Client: The target is a putative quinol monooxygenase from Minwuia sp., and the binder is a nanobody. Each chain is numbered sequentially as shown.

Target: MSVVVLLEFKCRQEAYDGLKQTMSAILPDTAKFAGCEQIHAAADDENHSIVLYEVWDAVASQQKYIGWRQETGLMETLGPALREPPAVRTMNVLSF

Starting nanobody: EVQLVESGGGLVQAGGSLRLSCVASGIDLSLVYVAWYRQPPGNERDWVATIFKDRIQYADSVKGRFTVSRDNAKNTLYLQMNSLEPEDTATYYCWDLRNQIWGQGTLVTVSS

Structure prediction before any mutation:
Amino acid sequence: MSVVVLLEFKCRQEAYDGLKQTMSAILPDTAKFAGCEQIHAAADDENHSIVLYEVWDAVASQQKYIGWRQETGLMETLGPALREPPAVRTMNVLSF
Amino acid sequence: EVQLVESGGGLVQAGGSLRLSCVASGIDLSLVYVAWYRQPPGNERDWVATIFKDRIQYADSVKGRFTVSRDNAKNTLYLQMNSLEPEDTATYYCWDLRNQIWGQGTLVTVSS
Repeated sequence: MSVVVLLEFKCRQEAYDGLKQTMSAILPDTAKFAGCEQIHAAADDENHSIVLYEVWDAVASQQKYIGWRQETGLMETLGPALREPPAVRTMNVLSF
Repeated sequence: EVQLVESGGGLVQAGGSLRLSCVASGIDLSLVYVAWYRQPPGNERDWVATIFKDRIQYADSVKGRFTVSRDNAKNTLYLQMNSLEPEDTATYYCWDLRNQIWGQGTLVTVSS
């Protein structure tokens, strides 16, 4: 059963433009990662926040993706740029 | 189930030291990204330090004063805080990205 993962990155003002550039550079690879079905990104420039809406075929696939980003150093970029850890919500797809 | 429990907070005079602990269960801290964040009263949380394996980073505001270490036998992460300033007053949290788990936090109050 596919899951929705909603992420919010609350960024420090001085790091926000750099974070937007980082997201633009990495998200194409996220979209190709095994199990990623959809990914949409929104930038809230007023609040220096980026929101990702992701659909994965399973929680396990998204967890593998996060493990890969941890190993390749993304979190060392994100931690310093953020005002707090990413907010993450995992939900079931609501069919209609 | 993964849990993180912070402890070691308290009241300390400016210039003093404290050591915070983050004890983990259900997860091996040597294999995951863990960060210290703090939330000053009335303000947003702020990043303090990160450890992943042997890679450690510090926020500029704490470099040279704070040290992260890990005791793998006790599955415990430490934050040694020296030369404390009133601006370091905050609730301190450890956080695990992989499982998206916080502790409840431990309050540090630095009086002038």

Everything said here about structure and binding comes from computer prediction, not from measurement. Would you expect the double variant Arg55Asp and Trp95Ile to loosen this binder's hold on the target?

Consultant: Yes, it is predicted to loosen it, and by a large margin. In the starting design, the binder's Arg55, in CDR2, uses its side chain to hydrogen-bond the backbone of target Gln70 and forms a salt bridge with target Glu76. Trp95, in CDR3, packs against target Pro85 and Pro86. With both mutations the model finds no placement it is sure of, so the new contacts cannot be read. A likely factor is that Asp55 puts a negative charge where a positive one faced an acid, but the two mutations were not separated. The starting design remains the running best.

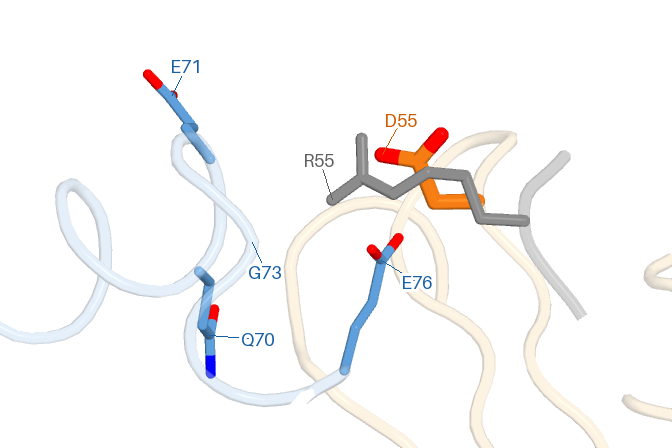
Arg55Asp in close-up, with the old side chain in gray, the new one in orange and target residues Gln70, Glu71, Gly73 and Glu76 in blue. Each close-up shows one of several predicted models, with close polar atoms joined by dashes; a bond that most other predictions lack is treated as absent in the text.

Client: Does the Trp95His variant retain less affinity for the target than the running best?

Consultant: No, it is predicted to retain about the same. His95 still packs on target Pro85 but no longer on Pro86, and a salt bridge elsewhere, between binder Glu44 and target Arg83, disappears. Histidine is smaller than tryptophan but still aromatic, which may be why it can partly stand in beside a proline. With no gain, the mutation is not carried forward.

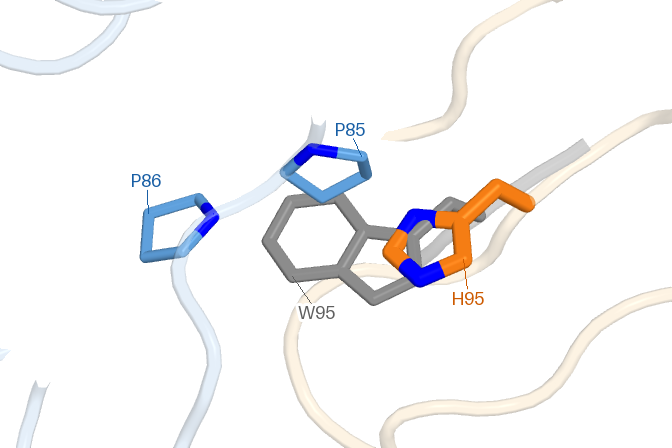
Trp95His in close-up, with target residues Pro85 and Pro86.

Client: What is the expected affinity change for the Gln57Asp variant?

Consultant: A decrease. Gln57, in CDR2, packs on target Glu76 and hydrogen-bonds that residue's backbone through its side chain. With Asp57 the model no longer settles on a reliable pose. This mutation was made alone, so the predicted loss belongs to it. The probable reason is charge: aspartate brings a negative group up to an acidic residue, where glutamine was neutral. The running best is unchanged.

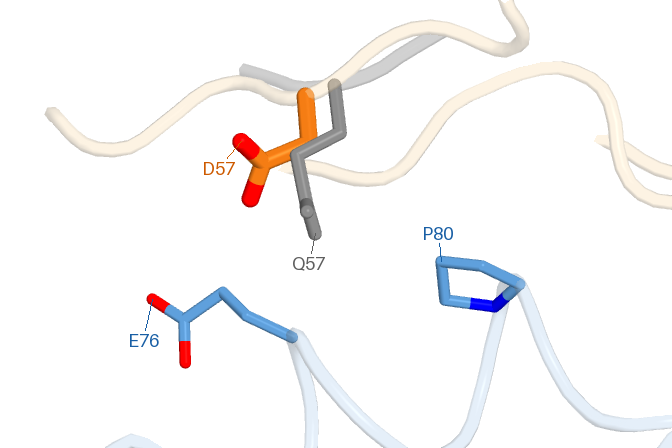
Gln57Asp in close-up, with target residues Glu76 and Pro80.

Client: Say whether Phe52Lys hurts or helps the binder's binding to the target.

Consultant: It hurts, and the predicted loss is large. Phe52, in CDR2, lays its aromatic ring against target Gln70 and Glu71. Once it is lysine, no trustworthy pose remains. Lysine might have been thought to suit the acidic Glu71, but the prediction suggests that a flexible charged chain does not replace the packing of a broad nonpolar ring. Phe52 stays.

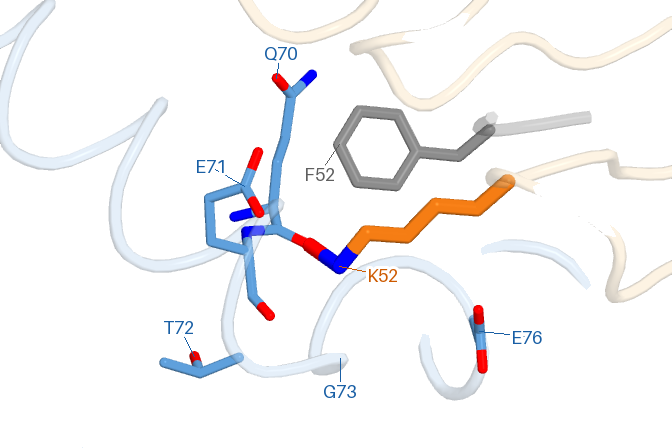
Phe52Lys in close-up, with target residues Gln70, Glu71, Thr72, Gly73 and Glu76.

Client: Would you expect Phe52Trp, Lys53Thr and Leu97Asp together to loosen the hold?

Consultant: Yes, it is expected to loosen greatly. Phe52 packs as before, its CDR2 neighbour Lys53 forms a salt bridge with target Glu71, and Leu97, in CDR3, packs on target Gln70 and Met75. The triple variant has no dependable predicted pose, so none of the replacements can be judged by its contacts. Thr53 cannot supply the lost positive charge, and Asp97 puts a charge where a nonpolar side chain packed. Either could contribute, as could Trp52, and the variant does not tell them apart. None is kept.

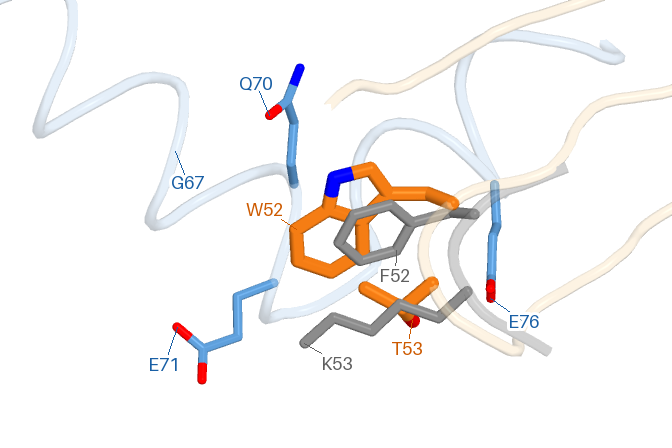
Phe52Trp and Lys53Thr in close-up, with target residues Gly67, Gln70, Glu71 and Glu76.

Client: Does the variant with Phe52Leu, Arg55Pro and Leu97Ile retain less affinity than the running best?

Consultant: Yes, far less by prediction. The contacts at stake are Phe52 on target Gln70 and Glu71, Arg55 with the Gln70 backbone and Glu76, and Leu97 on Gln70 and Met75. Again the model cannot place the binder with confidence. Proline at 55 has neither the charge to pair with Glu76 nor a side chain able to hydrogen-bond, which is a plausible part of the loss, though the three mutations came together. The running best stands.

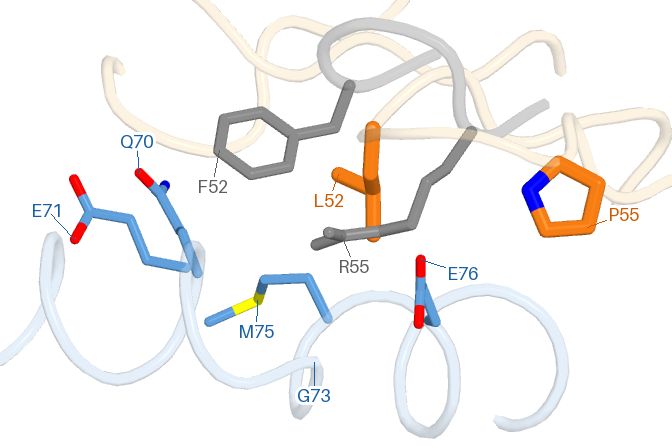
Phe52Leu and Arg55Pro in close-up, with target residues Gln70, Glu71, Gly73, Met75 and Glu76.

Client: What is the expected affinity change for the variant with Tyr33Leu, Gln57Leu and Arg98Lys?

Consultant: None to speak of. Tyr33, in CDR1, packs on target Gln70 and Met75 and hydrogen-bonds the Met75 backbone through its side chain. Leu33 loses that bond, but its own backbone now bonds to Gln70, and it packs on Gln70, Met75 and Glu76. Leu57 keeps the packing on Glu76 without the hydrogen bond. In CDR3, Arg98 gives up its hydrogen bond to target Gln63, and Lys98 makes only slight contact there. Binder Thr50 and Phe52 gain packing on Glu76, while the Glu44 to Arg83 salt bridge goes. Gains and losses may simply offset each other. Nothing is carried forward.

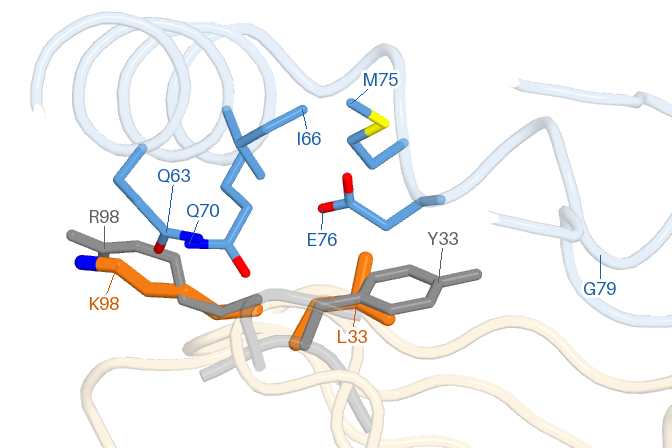
Tyr33Leu and Arg98Lys in close-up, with target residues Gln63, Ile66, Gln70, Met75, Glu76 and Gly79.

Client: Say whether Leu31Thr, Tyr33Val and Leu97Tyr, made together, hurt or help binding.

Consultant: They help, by prediction, and all three are carried into a new running best. Leu31, in CDR1, had no steady contact; Thr31 forms a backbone hydrogen bond to target Gln70. Val33 also bonds to Gln70 through its backbone and still packs on Gln70 and Met75. Tyr97 leaves those two residues and packs on target Leu78 and Pro86. Elsewhere, binder Asp46 pairs with target Arg12, Phe52 reaches Glu76, and Arg98 now bonds to the Gln63 backbone. Against that, Glu44 loses Arg83, Gln57 its hydrogen bond and Trp95 its contact with Pro86. Tyrosine's large aromatic ring plausibly suits the nonpolar patch at Leu78 and Pro86, but the credit cannot be divided.

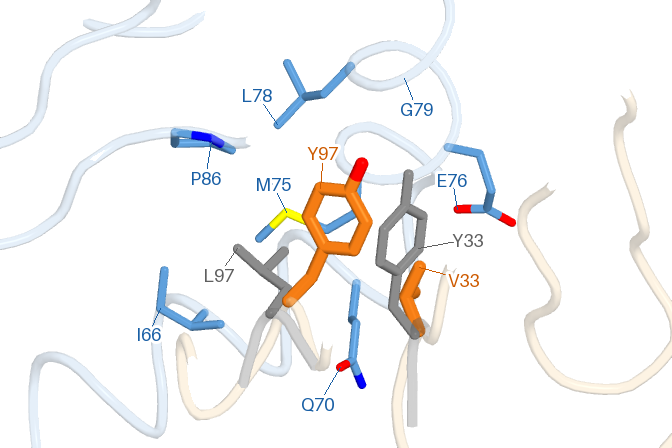
Tyr33Val and Leu97Tyr in close-up, with target residues Ile66, Gln70, Met75, Glu76, Leu78, Gly79 and Pro86.

Client: Would you expect Phe52Tyr with Tyr97Ala to loosen the hold?

Consultant: Yes, it is predicted to loosen. Tyr52 still packs on target Gln70 and Glu76, and trades its packing on Glu71 for a hydrogen bond to it. Ala97 loses Leu78 and Pro86 and is left with a marginal contact to Met75. Trp95 regains Pro86 and Arg98 bonds to Gln63, but the Asp46 to Arg12 salt bridge and Gln57's packing on Glu76 are gone, as is Arg98's packing on Gln70. Alanine is probably too small to fill tyrosine's place, though the change at 52 may also matter. Phe52 and Tyr97 stay.

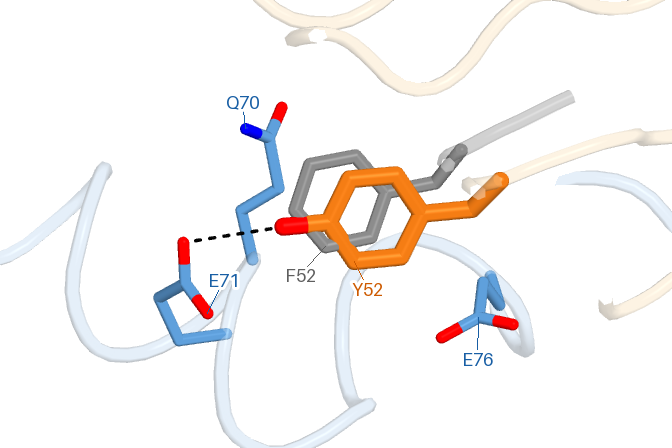
Phe52Tyr in close-up, with target residues Gln70, Glu71 and Glu76.

Client: Does the Arg98Ala variant retain less affinity than the running best?

Consultant: No, it is predicted to hold more, and Ala98 joins the running best. Arg98 had been hydrogen-bonding the Gln63 backbone and packing on target Ile66 and Gln70; Ala98 only grazes the latter two. The one gain is at Arg55, whose side chain now also bonds to the Glu71 backbone. The contacts alone do not explain an improvement. Perhaps the long, charged arginine fitted poorly beside nonpolar Ile66, so that removing it costs little.

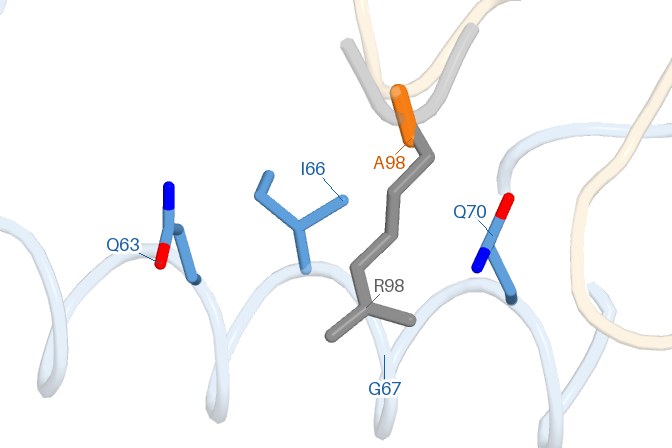
Arg98Ala in close-up, with target residues Gln63, Ile66, Gly67 and Gln70.

Client: What is the expected affinity change for the Gln100Lys variant?

Consultant: A large decrease. Position 100 is in CDR3, and both the old glutamine and the new lysine pack on target Val88. Tyr37 gains packing on Glu84 and Tyr97 on Met75, while Thr50 loses Glu76 and Arg55 loses its bond to the Glu71 backbone. These modest shifts do not fully account for so large a drop. A positive charge set against a nonpolar valine is one possible reason. Gln100 is retained.

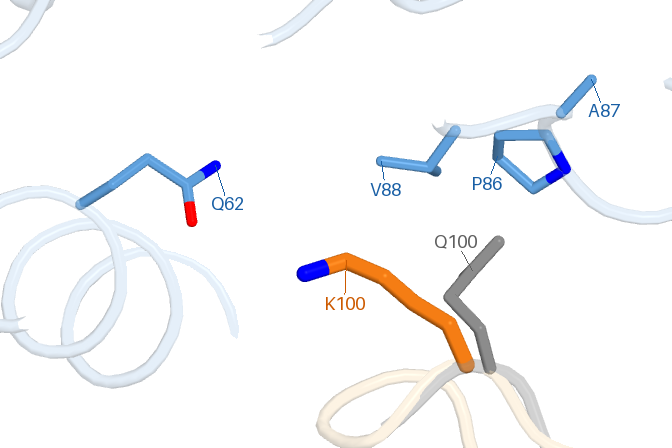
Gln100Lys in close-up, with target residues Gln62, Pro86, Ala87 and Val88.

Client: Say whether Asp54Glu hurts or helps binding.

Consultant: Neither, by prediction. Residue 54 is in CDR2 but has no steady contact with the target as aspartate or as glutamate. The two carry the same charge and differ little in size, so a negligible effect is unsurprising. The running best keeps Asp54.

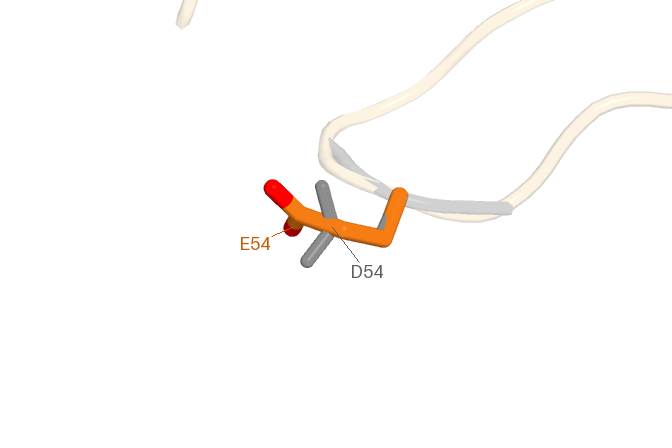
Asp54Glu in close-up, with no target residue near enough to be drawn.

Client: Would you expect Lys53His with Arg55Asn to loosen the hold?

Consultant: Yes, a great deal, according to the model. His53 has no steady contact, so the salt bridge to target Glu71 is lost. Asn55 hydrogen-bonds Gln70 and packs on Gln70 and Glu71, but cannot keep the salt bridge to Glu76. The whole pose shifts: Trp47 now packs on Met75 and Glu76 and Thr50's backbone bonds to Gln70, while Thr31 and Val33 lose their backbone bonds to that same residue. Weakening the positive charge opposite two acids is the likely cause, with the share of each mutation unknown. Neither is adopted.

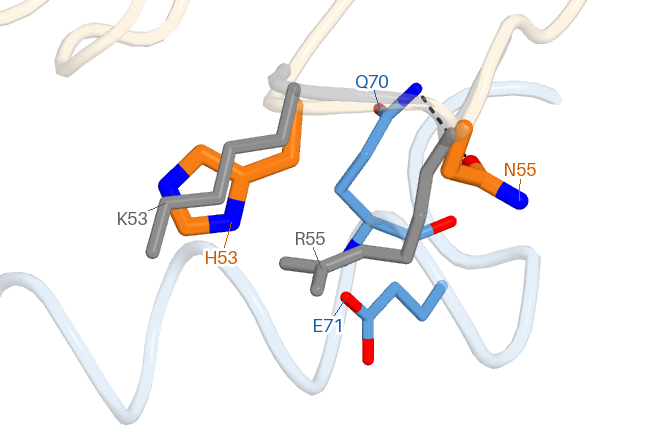
Lys53His and Arg55Asn in close-up, with the old binder laid onto the new pose and target residues Gln70 and Glu71.

Client: Does the variant with Tyr58Leu and Trp95Leu retain less affinity than the running best?

Consultant: No, it is predicted to hold more, and both mutations are carried forward. Position 58, in CDR2, has no steady contact before or after. Trp95 was packing on target Pro85, and Leu95 does not. Instead, binder Arg45 packs on Pro85, and Tyr97 and Ala98 both pack on Met75. A smaller side chain at 95 may give its neighbours room, but that is a guess, and the two mutations were not tested apart.

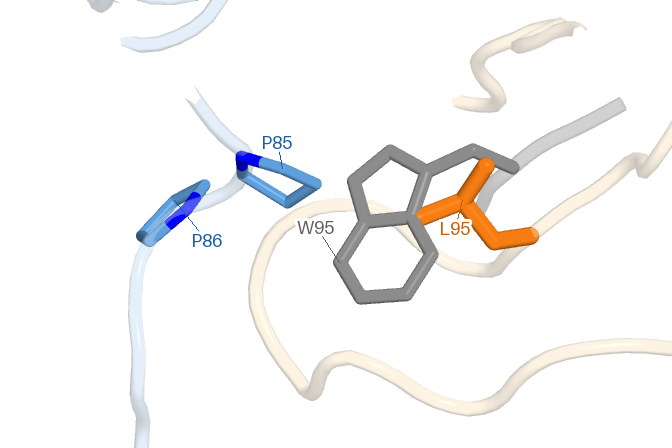
Trp95Leu in close-up, with target residues Pro85 and Pro86.

Client: What is the expected affinity change for the variant with Val32Ser, Asp96Gln and Ala98Val?

Consultant: A large decrease. Residue 32, in CDR1, has only a fringe contact with Gln70 either way, and residue 96, in CDR3, has none. Val98 moves its packing from Met75 to Ile66 and Gln70. Leu95 gains Pro85, but Arg45 loses it, Thr31 loses its backbone bond to Gln70, and Arg55 its bond to the Glu71 backbone. Valine's extra bulk at 98 may disturb the fit, though the other two mutations cannot be excluded. The running best is unchanged.

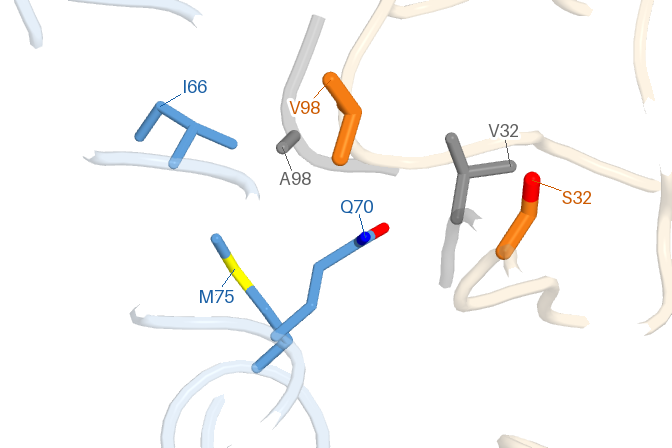
Val32Ser and Ala98Val in close-up, with target residues Ile66, Gln70 and Met75.

Client: Say whether Phe52Val, Asn99Asp and Gln100Lys together hurt or help binding.

Consultant: They hurt, with a large predicted loss. Val52 packs on Met75 instead of Gln70 and Glu71. Asn99, in CDR3, had a hydrogen bond to Gln63; Asp99 has no steady contact. Lys100 leaves Pro86 and Val88 for Glu84 and Pro85, forming a salt bridge with Glu84 and a hydrogen bond to the Pro85 backbone. Tyr37 and Gln57 also gain contacts, but Thr31 and Val33 lose their backbone bonds to Gln70, and Arg45 loses Pro85. The new salt bridge evidently does not make up for the rest, perhaps partly because valine lacks phenylalanine's aromatic bulk. None of the three is kept.

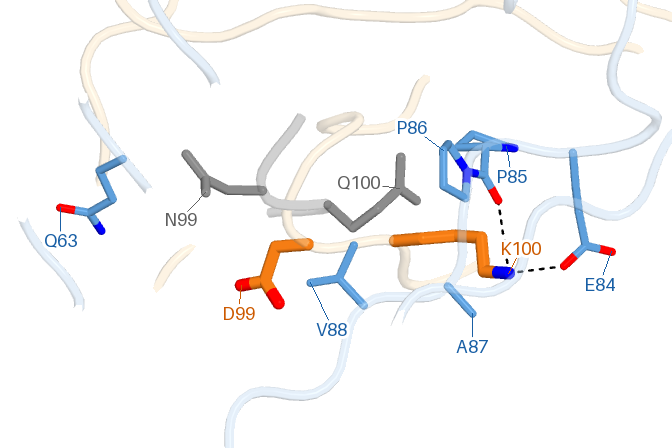
Asn99Asp and Gln100Lys in close-up, with target residues Gln63, Glu84, Pro85, Pro86, Ala87 and Val88.

Client: Which design is the overall best, then?

Consultant: The one carrying Leu31Thr, Tyr33Val, Tyr58Leu, Trp95Leu, Leu97Tyr and Arg98Ala. It is predicted to bind far better than the starting design, with a confidently modelled interface.

Overall best: EVQLVESGGGLVQAGGSLRLSCVASGIDLSTVVVAWYRQPPGNERDWVATIFKDRIQLADSVKGRFTVSRDNAKNTLYLQMNSLEPEDTATYYCLDYANQIWGQGTLVTVSS

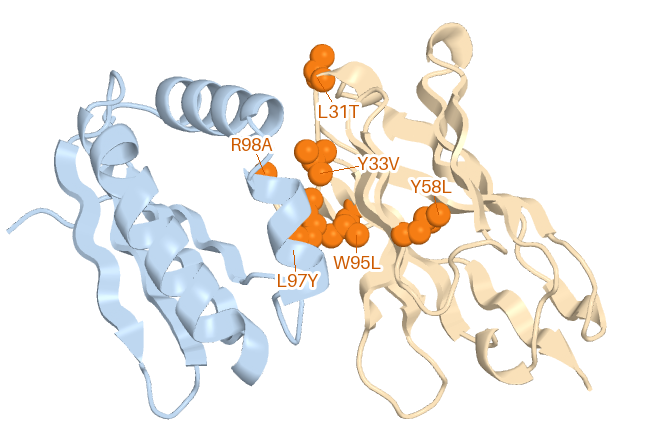
The whole final complex, with the target in pale blue, the binder in pale orange and the side chains that differ from the start as orange spheres.

Client: What does this target want from a binder?

Consultant: The predictions favor a CDR2 that brings an aromatic ring and positive charge to the helix around Gln70, Glu71 and Glu76. Keep phenylalanine at 52: lysine alone is predicted to be very costly, and tyrosine, tryptophan, leucine and valine all appear in losing combinations. Keep Lys53 and Arg55 to face the two acids; every variant that changes them falls far behind, though always with other mutations present. At 57, use a neutral side chain and avoid aspartate.

In CDR1, a modest nonpolar residue at 33 works with backbone hydrogen bonds to Gln70, although valine there was never tested alone. In CDR3, the predictions favor a large aromatic at 97 for Met75, Leu78 and Pro86, with the same caution about combined mutations. They favor small, uncharged alanine at 98, and neutral glutamine at 100 beside Pro86 and Val88; lysine at 100 loses even when it finds an acid to pair with. Asn99 is worth keeping for Gln63, though its own weight is untested. Position 95 looks more forgiving, since histidine holds level and leucine sits in the best design. Above all, avoid negative charge facing Glu71 and Glu76, and do not assume that one new contact will repay a disturbed interface.